User: The target is the preprotein translocase subunit SecB from Gammaproteobacteria.

Target sequence: MKIQLKSNKVLFLQFFPIDHDVEVSEVEIKNQDHFSFDLEVSFPTQKNHKLFTVTTQATLAQKDQYLLQIIFSSEFETNKIIDTKFKASKFPYINAPAIAYPFFRATIATILINSGWEPYYLPSVNFEKLYNEKIGV

Starting minibinder: QIPIFIFYAPDEDEAKTLMKFFRKALKRILGGDSEIVDVGEPELIEIDGKKVLASRFKTKNGKYYYVLIIIQ

Structure prediction before any mutation:
Amino acid sequence: MKIQLKSNKVLFLQFFPIDHDVEVSEVEIKNQDHFSFDLEVSFPTQKNHKLFTVTTQATLAQKDQYLLQIIFSSEFETNKIIDTKFKASKFPYINAPAIAYPFFRATIATILINSGWEPYYLPSVNFEKLYNEKIGV
Amino acid sequence: QIPIFIFYAPDEDEAKTLMKFFRKALKRILGGDSEIVDVGEPELIEIDGKKVLASRFKTKNGKYYYVLIIIQ
């Protein structure tokens, strides 16, 4: 089975500066350094049986600078119809995220640079380790 | 004055994924009296013939946030 990355899309972007003690729309937002990352693999229930999606989320906060939250969708095409064997394999959960992640990193860095902030380079991710943690679903 | 976040998704599976991640994202940024203390289970409802995945979040100070994902 071969997979090919077909497209990337930003599904959600929340990005704004934080100075000290800013309250936005009557909500208290944490002003702290923070990075979190998560992903999910989705298989369509529709007629296109050769597509699947890796969705990634990151929250990146730099104290007294900004908050960035992004949800990013990477669409993959297979060379064969996706079956139960493929869905149960590590391929969509390790290989596909590893292909998508550099584009996700670049997107975040580009947003920051073009907004006048220092680039932030996401850390390396061990997708096999992340997958093993999610097996206990 | 209740914040409502509205998103679009092409199908129910993508809507569920987007909802899952947005719920996590919202919980990670709100603190103090705005901290999320109750997260309603997502409900699939119908509005004007469209399927909508809806979720409600309650903060420590008793305010509500709504997330709606319109499936189209």
């Amino acid at each position: 089975m071969k997979i090919q990355l077909k497209s990337n899309k930003v599904l959600f972007l929340q990005f704004f500066p934080i100075d000290h003690d800013v309250e936005v729309s009557e909500v208290e937002i944490k002003n702290q350094d923070h990075f979190s990352f998560d992903l999910e693999v989705s298989f369509p229930t529709q007629k296109n049986h050769k597509l699947f999606t890796v969705t990634t989320q990151a929250t990146l906060a730099q104290k007294d600078q900004y908050l960035l939250q992004i949800i990013f969708s990477s669409e993959f095409e297979t060379n064969k119809i996706i079956d139960t064997k493929f869905k149960a394999s590590k391929f969509p959960y390790i290989n596909a995220p590893a292909i998508a992640y550099p584009f996700f990193r670049a997107t975040i860095a580009t947003i920051l640079i073009n907004s006048g902030w220092e680039p932030y380079y996401l850390p390396s991710v061990n997708f096999e380790k992340l997958y093993n943690e999610k097996i206990g679903v | 004055q209740i914040p409502i976040f509205i998103f679009y998704a092409p199908d129910e599976d993508e809507a569920k994924t987007l909802m899952k991640f947005f719920r996590k994202a919202l919980k990670r940024i709100l603190g103090g009296d705005s901290e999320i203390v109750d997260v309603g289970e997502p409900e699939l409802i119908e509005i004007d013939g469209k399927k909508v995945l809806a979720s409600r979040f309650k903060t420590k100070n008793g305010k509500y946030y709504y997330v709606l994902i319109i499936i189209q």

Expert: Every structure and outcome here reflects a computed prediction of the interface, not a lab measurement.

User: Hypothetically, would S34N make this binder worse at binding the target or better?

Expert: Worse, by prediction. Neither the starting binder nor this loop variant is placed reliably on SecB, so there are no contacts to explain why. The starting design remains the template, the sequence on which new mutations are made.

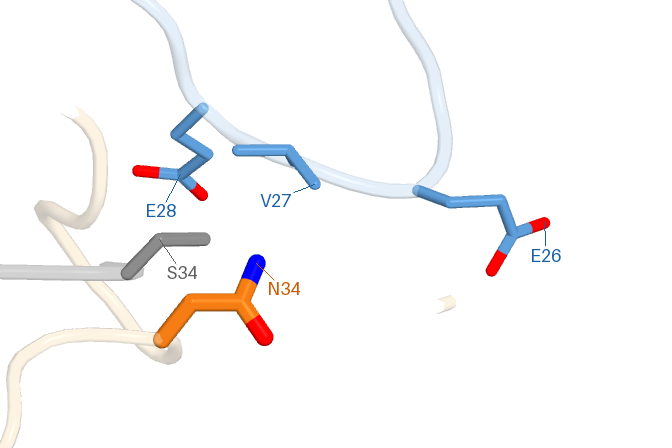
S34N is shown near target E26, V27 and E28, with the old side chain gray, the new one orange and the target's residues blue. These views use one predicted model apiece and draw its polar contacts as dashes; only those that persist from model to model count as bonds in the text.

User: Should I29V and Y65F go into the affinity-maturation round?

Expert: No; the pair is predicted to undermine binding. It shortens a side chain in helix 1 and removes a hydroxyl from strand 5, and the binder still lacks a dependable position. Neither mutation is kept.

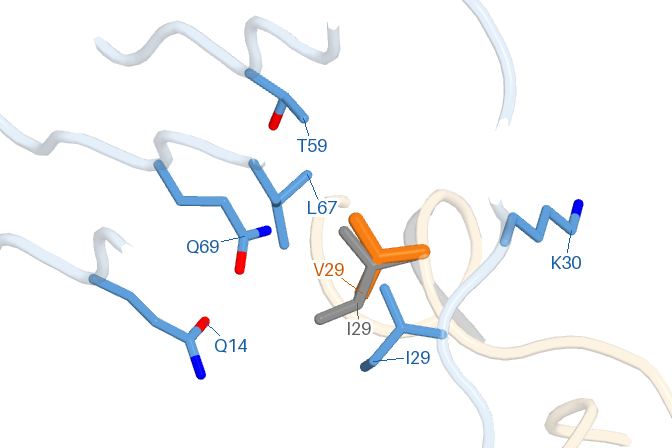
I29V is shown with target Q14, I29, L67 and Q69.

User: If the binder carried R28Y and I29Q, would its binding get stronger?

Expert: Yes, it is predicted to get far stronger. A defined interface appears along helix 1. Binder Y28 hydrogen-bonds to target Q32 and lies against H34, T59 and L67, while binder Q29 hydrogen-bonds to target Q14 and touches target I29. A ring and an amide plausibly suit this partly polar surface, though their contributions cannot be separated. This variant becomes the template.

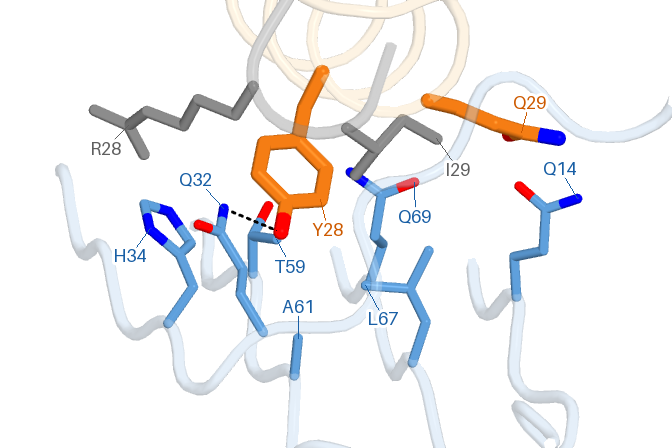
R28Y and I29Q are shown with target Q14, Q32, H34, T59 and L67.

User: Does the S34Y variant show enhanced affinity over the template?

Expert: No, modelled affinity is diminished. Neither serine nor tyrosine keeps a steady hold on the target here, but the binder shifts. Its Y28 loses target Q32 and H34, and its Q29 loses the hydrogen bond to target Q14. New contacts with target S25, E26 and Q14 apparently fail to compensate. The template keeps S34.

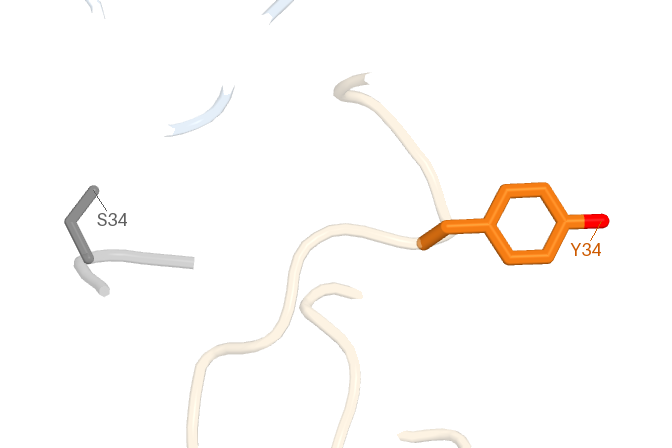
S34Y is shown with the old binder laid onto the new pose and no target residue close enough to draw.

User: Real talk, are F21L, A25L and Q29L bad news for binding?

Expert: Yes, predicted binding suffers. In helix 1, L21 retains most of the phenylalanine's contacts but loses target T56. Binder L25 reaches further than alanine, to target F12, Q57 and I71, while L29 cannot form glutamine's hydrogen bond to target Q14. Hydrogen bonds to target T53 and S42 also disappear. The losses may outweigh the added packing, and the template stands.

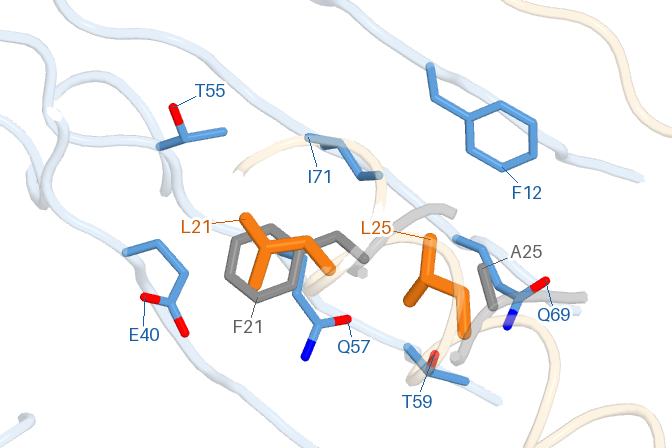
F21L and A25L are shown with target F12, E40, T55, Q57, Q69 and I71.

User: Is it true that D13N would leave binding unaffected?

Expert: No, binding is expected to rise. At this helix 1 position, both residues hydrogen-bond to the backbone of target F43. The contact with target S42 goes, as does binder A25's packing against target Q69, so contacts do not explain the gain. Removing a negative charge from a helix facing target D38 and E40 might help. N13 joins the template.

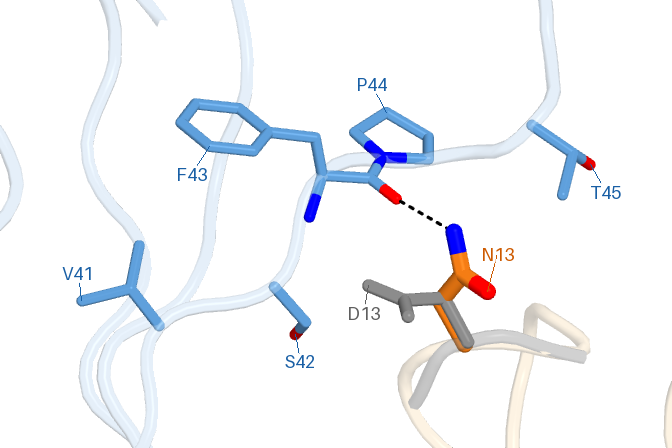
D13N is shown beside target S42, F43 and P44.

User: Would T17N, F22Y and Q29Y together make binding worse or better?

Expert: Far worse in the prediction, with no reliable placement left. In the template's helix, T17 rests against target E40 and T55, F22 meets target F12, and Q29 hydrogen-bonds to target Q14 and Q69. Extra polarity at 17 or 22, or a bulky ring at 29, could each upset that fit. All are discarded.

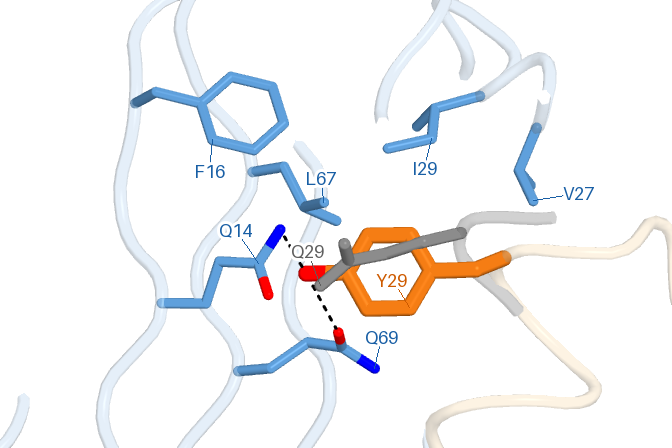
Q29Y is shown with target Q14, F16, I29 and Q69.

User: Should D11N, T17R and K24R go into affinity maturation?

Expert: No; they are predicted to undermine binding severely, and the binder no longer docks convincingly. In the template, loop residue D11 touches target P44 and hydrogen-bonds to the T45 backbone, while binder K24 forms a salt bridge with target D38. Arginine may be too large for T17's place against target E40 and T55, but it is not tested alone. The template is unchanged.

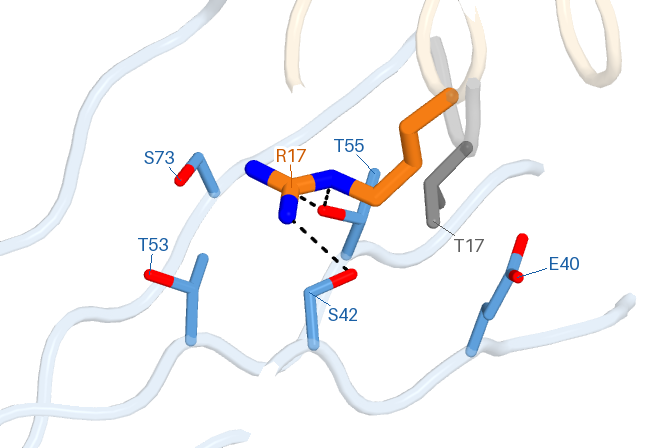
T17R is shown with target E40, S42, T53 and T55.

User: With N13D and K63V, would binding get stronger?

Expert: No, it is expected to weaken instead. Binder D13 regains target S42 and keeps the bond to the F43 backbone. In strand 5, V63 gives up lysine's glancing contact with target E26, and elsewhere binder Q29 loses target Q69. Undoing the favorable D13N probably contributes, although K63V may too. The template keeps N13 and K63.

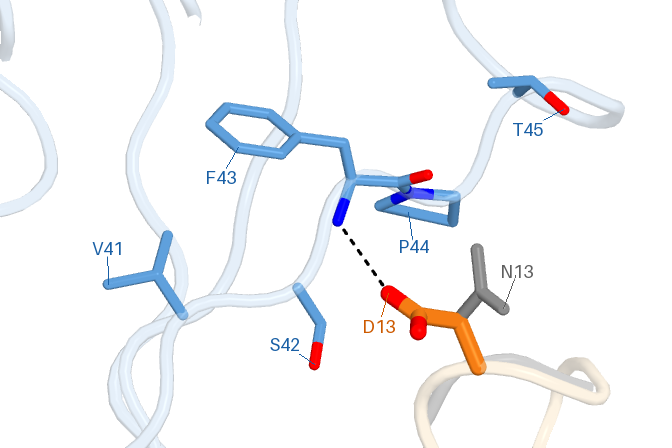
N13D is shown beside target S42, F43 and P44.

User: Does the variant with T17R and F22M show enhanced affinity over the template?

Expert: No, computed affinity is greatly diminished, and the binder's position becomes uncertain. The mutations replace the threonine against target E40 and T55 and the ring against target F12. Every variant altering T17 so far loses its placement, which suggests that a compact residue fits there, but each carries other mutations too. Neither is carried forward.

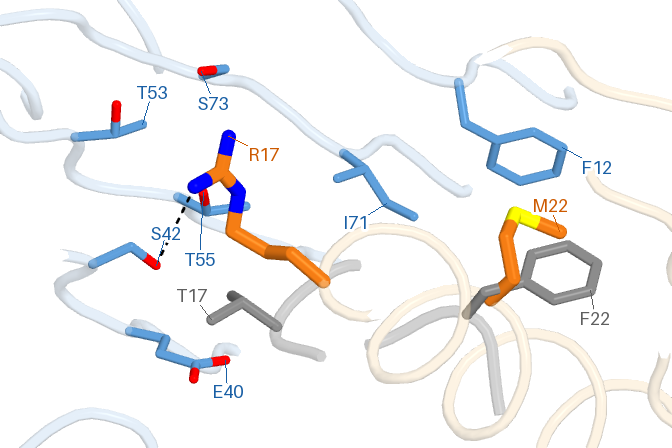
T17R and F22M are shown with target F12, E40, T55 and I71.

User: Is G31K bad news for binding?

Expert: Yes, predicted binding suffers badly. The loop glycine only grazes target E28, whereas lysine lies along target E23, V24 and S25, with a backbone hydrogen bond to E23. However, the binder shifts: its F21 leaves target T56, and its Q29 loses the hydrogen bonds to target Q14 and Q69. Glycine may allow a loop shape that keeps the helix seated, so a local gain can cost more elsewhere. G31 stays.

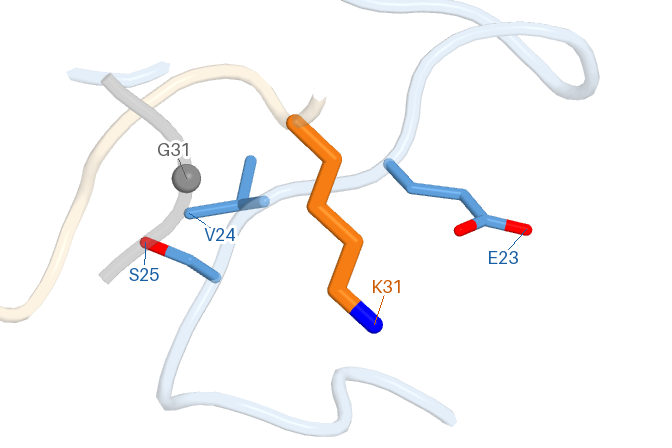
G31K is shown near target E23, V24 and S25, with the old binder laid onto the new pose.

User: Is it true that D11N, A25N and K51R would leave binding unaffected?

Expert: No, modelled binding drops sharply, leaving no trustworthy pose. In the template, D11 contacts target P44 and T45, A25 has a backbone hydrogen bond with target Q69, and K51 in strand 4 has no lasting contact. A polar asparagine at 25 may sit poorly near target F12, though D11N could also be responsible. The template stays as it is.

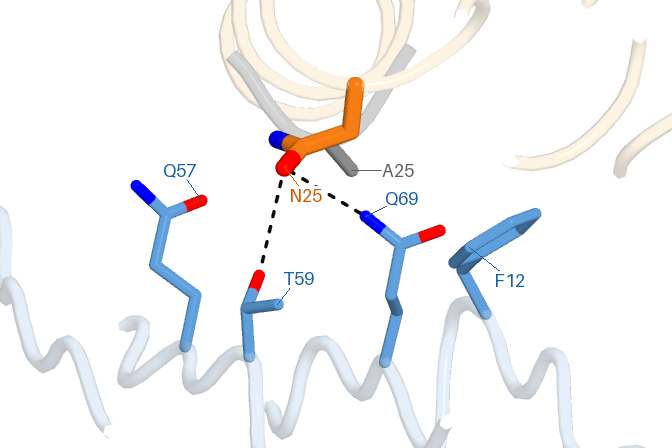
A25N is shown with target F12, Q57, T59 and Q69.

User: Hypothetically, would E14Q, A25M and Y28E make binding worse or better?

Expert: Better, according to the prediction. Binder M25 keeps the backbone bond to target Q69 and adds packing against F12, Q57, Q69 and I71. Binder E28 trades tyrosine's packing against target H34 and L67 for hydrogen bonds to H34, S36 and T59. Binder Q14 loses glutamate's hydrogen bond to target T53, and binder K24 loses its salt bridge while gaining a bond to target S36. A flexible hydrophobe and a carboxylate among polar groups plausibly outweigh those losses. All three mutations enter the template.

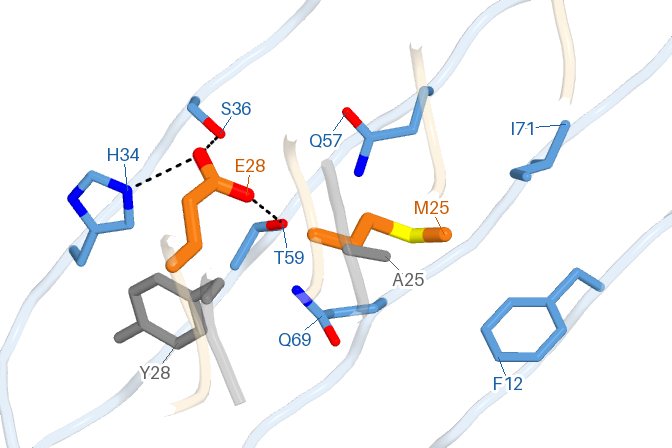
Y28E and A25M are shown with target F12, H34, S36, T59, Q69 and I71.

User: Should F22A, M25R, E28S and K63R go into the affinity-maturation round?

Expert: No; they are expected to undermine binding greatly, and no dependable complex emerges. F22A removes a ring from target F12 and I71, and M25R brings a charge to that same hydrophobic patch. Serine at 28 is probably too short to link target H34, S36 and T59. K63R preserves the charge that pairs with target E26, making it the least obvious suspect. None is kept.

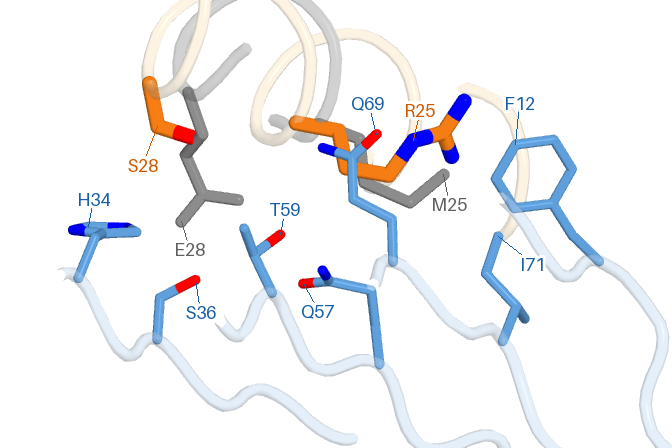
M25R and E28S are shown with target F12, H34, S36, T59 and I71.

User: If the binder carried F7I, P10A, L18V and S34Y, would its binding get stronger?

Expert: Yes, it is predicted to strengthen. In strand 1, I7 reaches target L11 as well as F12. Binder V18 keeps leucine's contact with target I71, and loop position 10 has no steady contact either way. Binder S34 meets only target E28, whereas Y34 lies along target E26, V27 and E28 and hydrogen-bonds to the E26 backbone. S34Y alone is unfavorable on an earlier template, so either its setting matters or its companions carry the gain. This variant becomes the template.

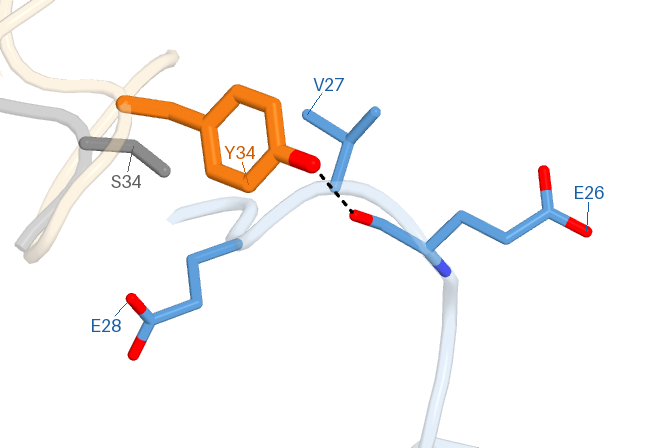
S34Y is shown beside target E26, V27 and E28.

User: Does the variant with I7L, E28M, Q29R and L30Y show enhanced affinity over the template?

Expert: No, predicted affinity is diminished. Binder L7 loses target L11. M28 touches target I29, H34 and T59 but lacks glutamate's hydrogen bonds. R29 still bonds to target Q14 and reaches F16, yet loses target I29, L67 and the backbone link to K30. Y30 only brushes target E26, where leucine rests on V27. The lost polar network is a plausible cause, though not an isolated one. The template holds.

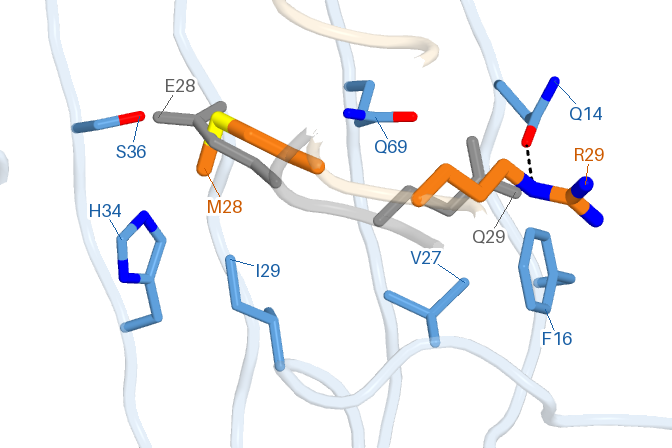
E28M and Q29R are shown with target Q14, F16, I29, H34 and S36.

User: Which design is best overall, and what does this target want from a binder?

Expert: The best carries F7I, P10A, D13N, E14Q, L18V, A25M, R28E, I29Q and S34Y, and is predicted to bind far better than the start.

Final sequence: QIPIFIIYAADENQAKTVMKFFRKMLKEQLGGDYEIVDVGEPELIEIDGKKVLASRFKTKNGKYYYVLIIIQ

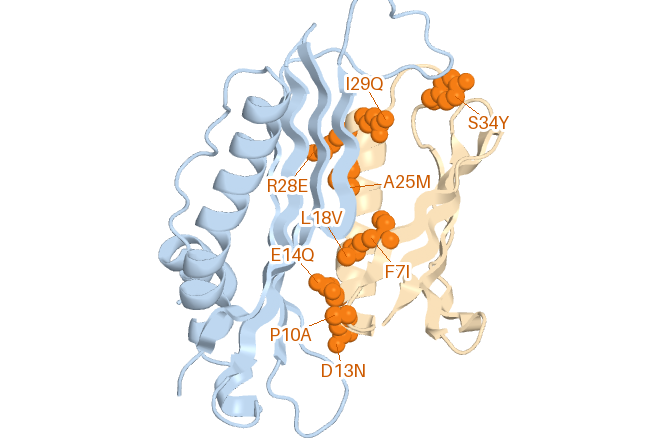
The whole final complex is shown with the target pale blue, the binder pale orange and the side chains that differ from the start as orange spheres.

The predictions favor a helix laid across SecB's strands, with a hydrophobic center. Binder F21 lies over target D38, L39, T55, Q57 and I71, while binder V18, F22 and M25, joined by F5 and I7 from strand 1, cover the patch formed by target L11, F12 and I71.

Around that center they favor polar side chains: a neutral N13 at the target F43 backbone, binder Q14 bonding to target T55 and S73, a compact T17 by target S42, and K20 and K24 opposite target E40 and D38. Further along, binder E28 bonds to target H34, S36 and T59, and binder Q29 to target Q14. The binder's L30, G31 and Y34 then follow the target loop from E26 to E28.

They disfavor lysine in place of G31, along with variants that enlarge T17, replace F22, put a polar or charged residue at 25, or make 28 or 29 hydrophobic. Among these preferences, only those for N13 and G31 rest on single mutations; the others are inferred from grouped mutations and modelled contacts.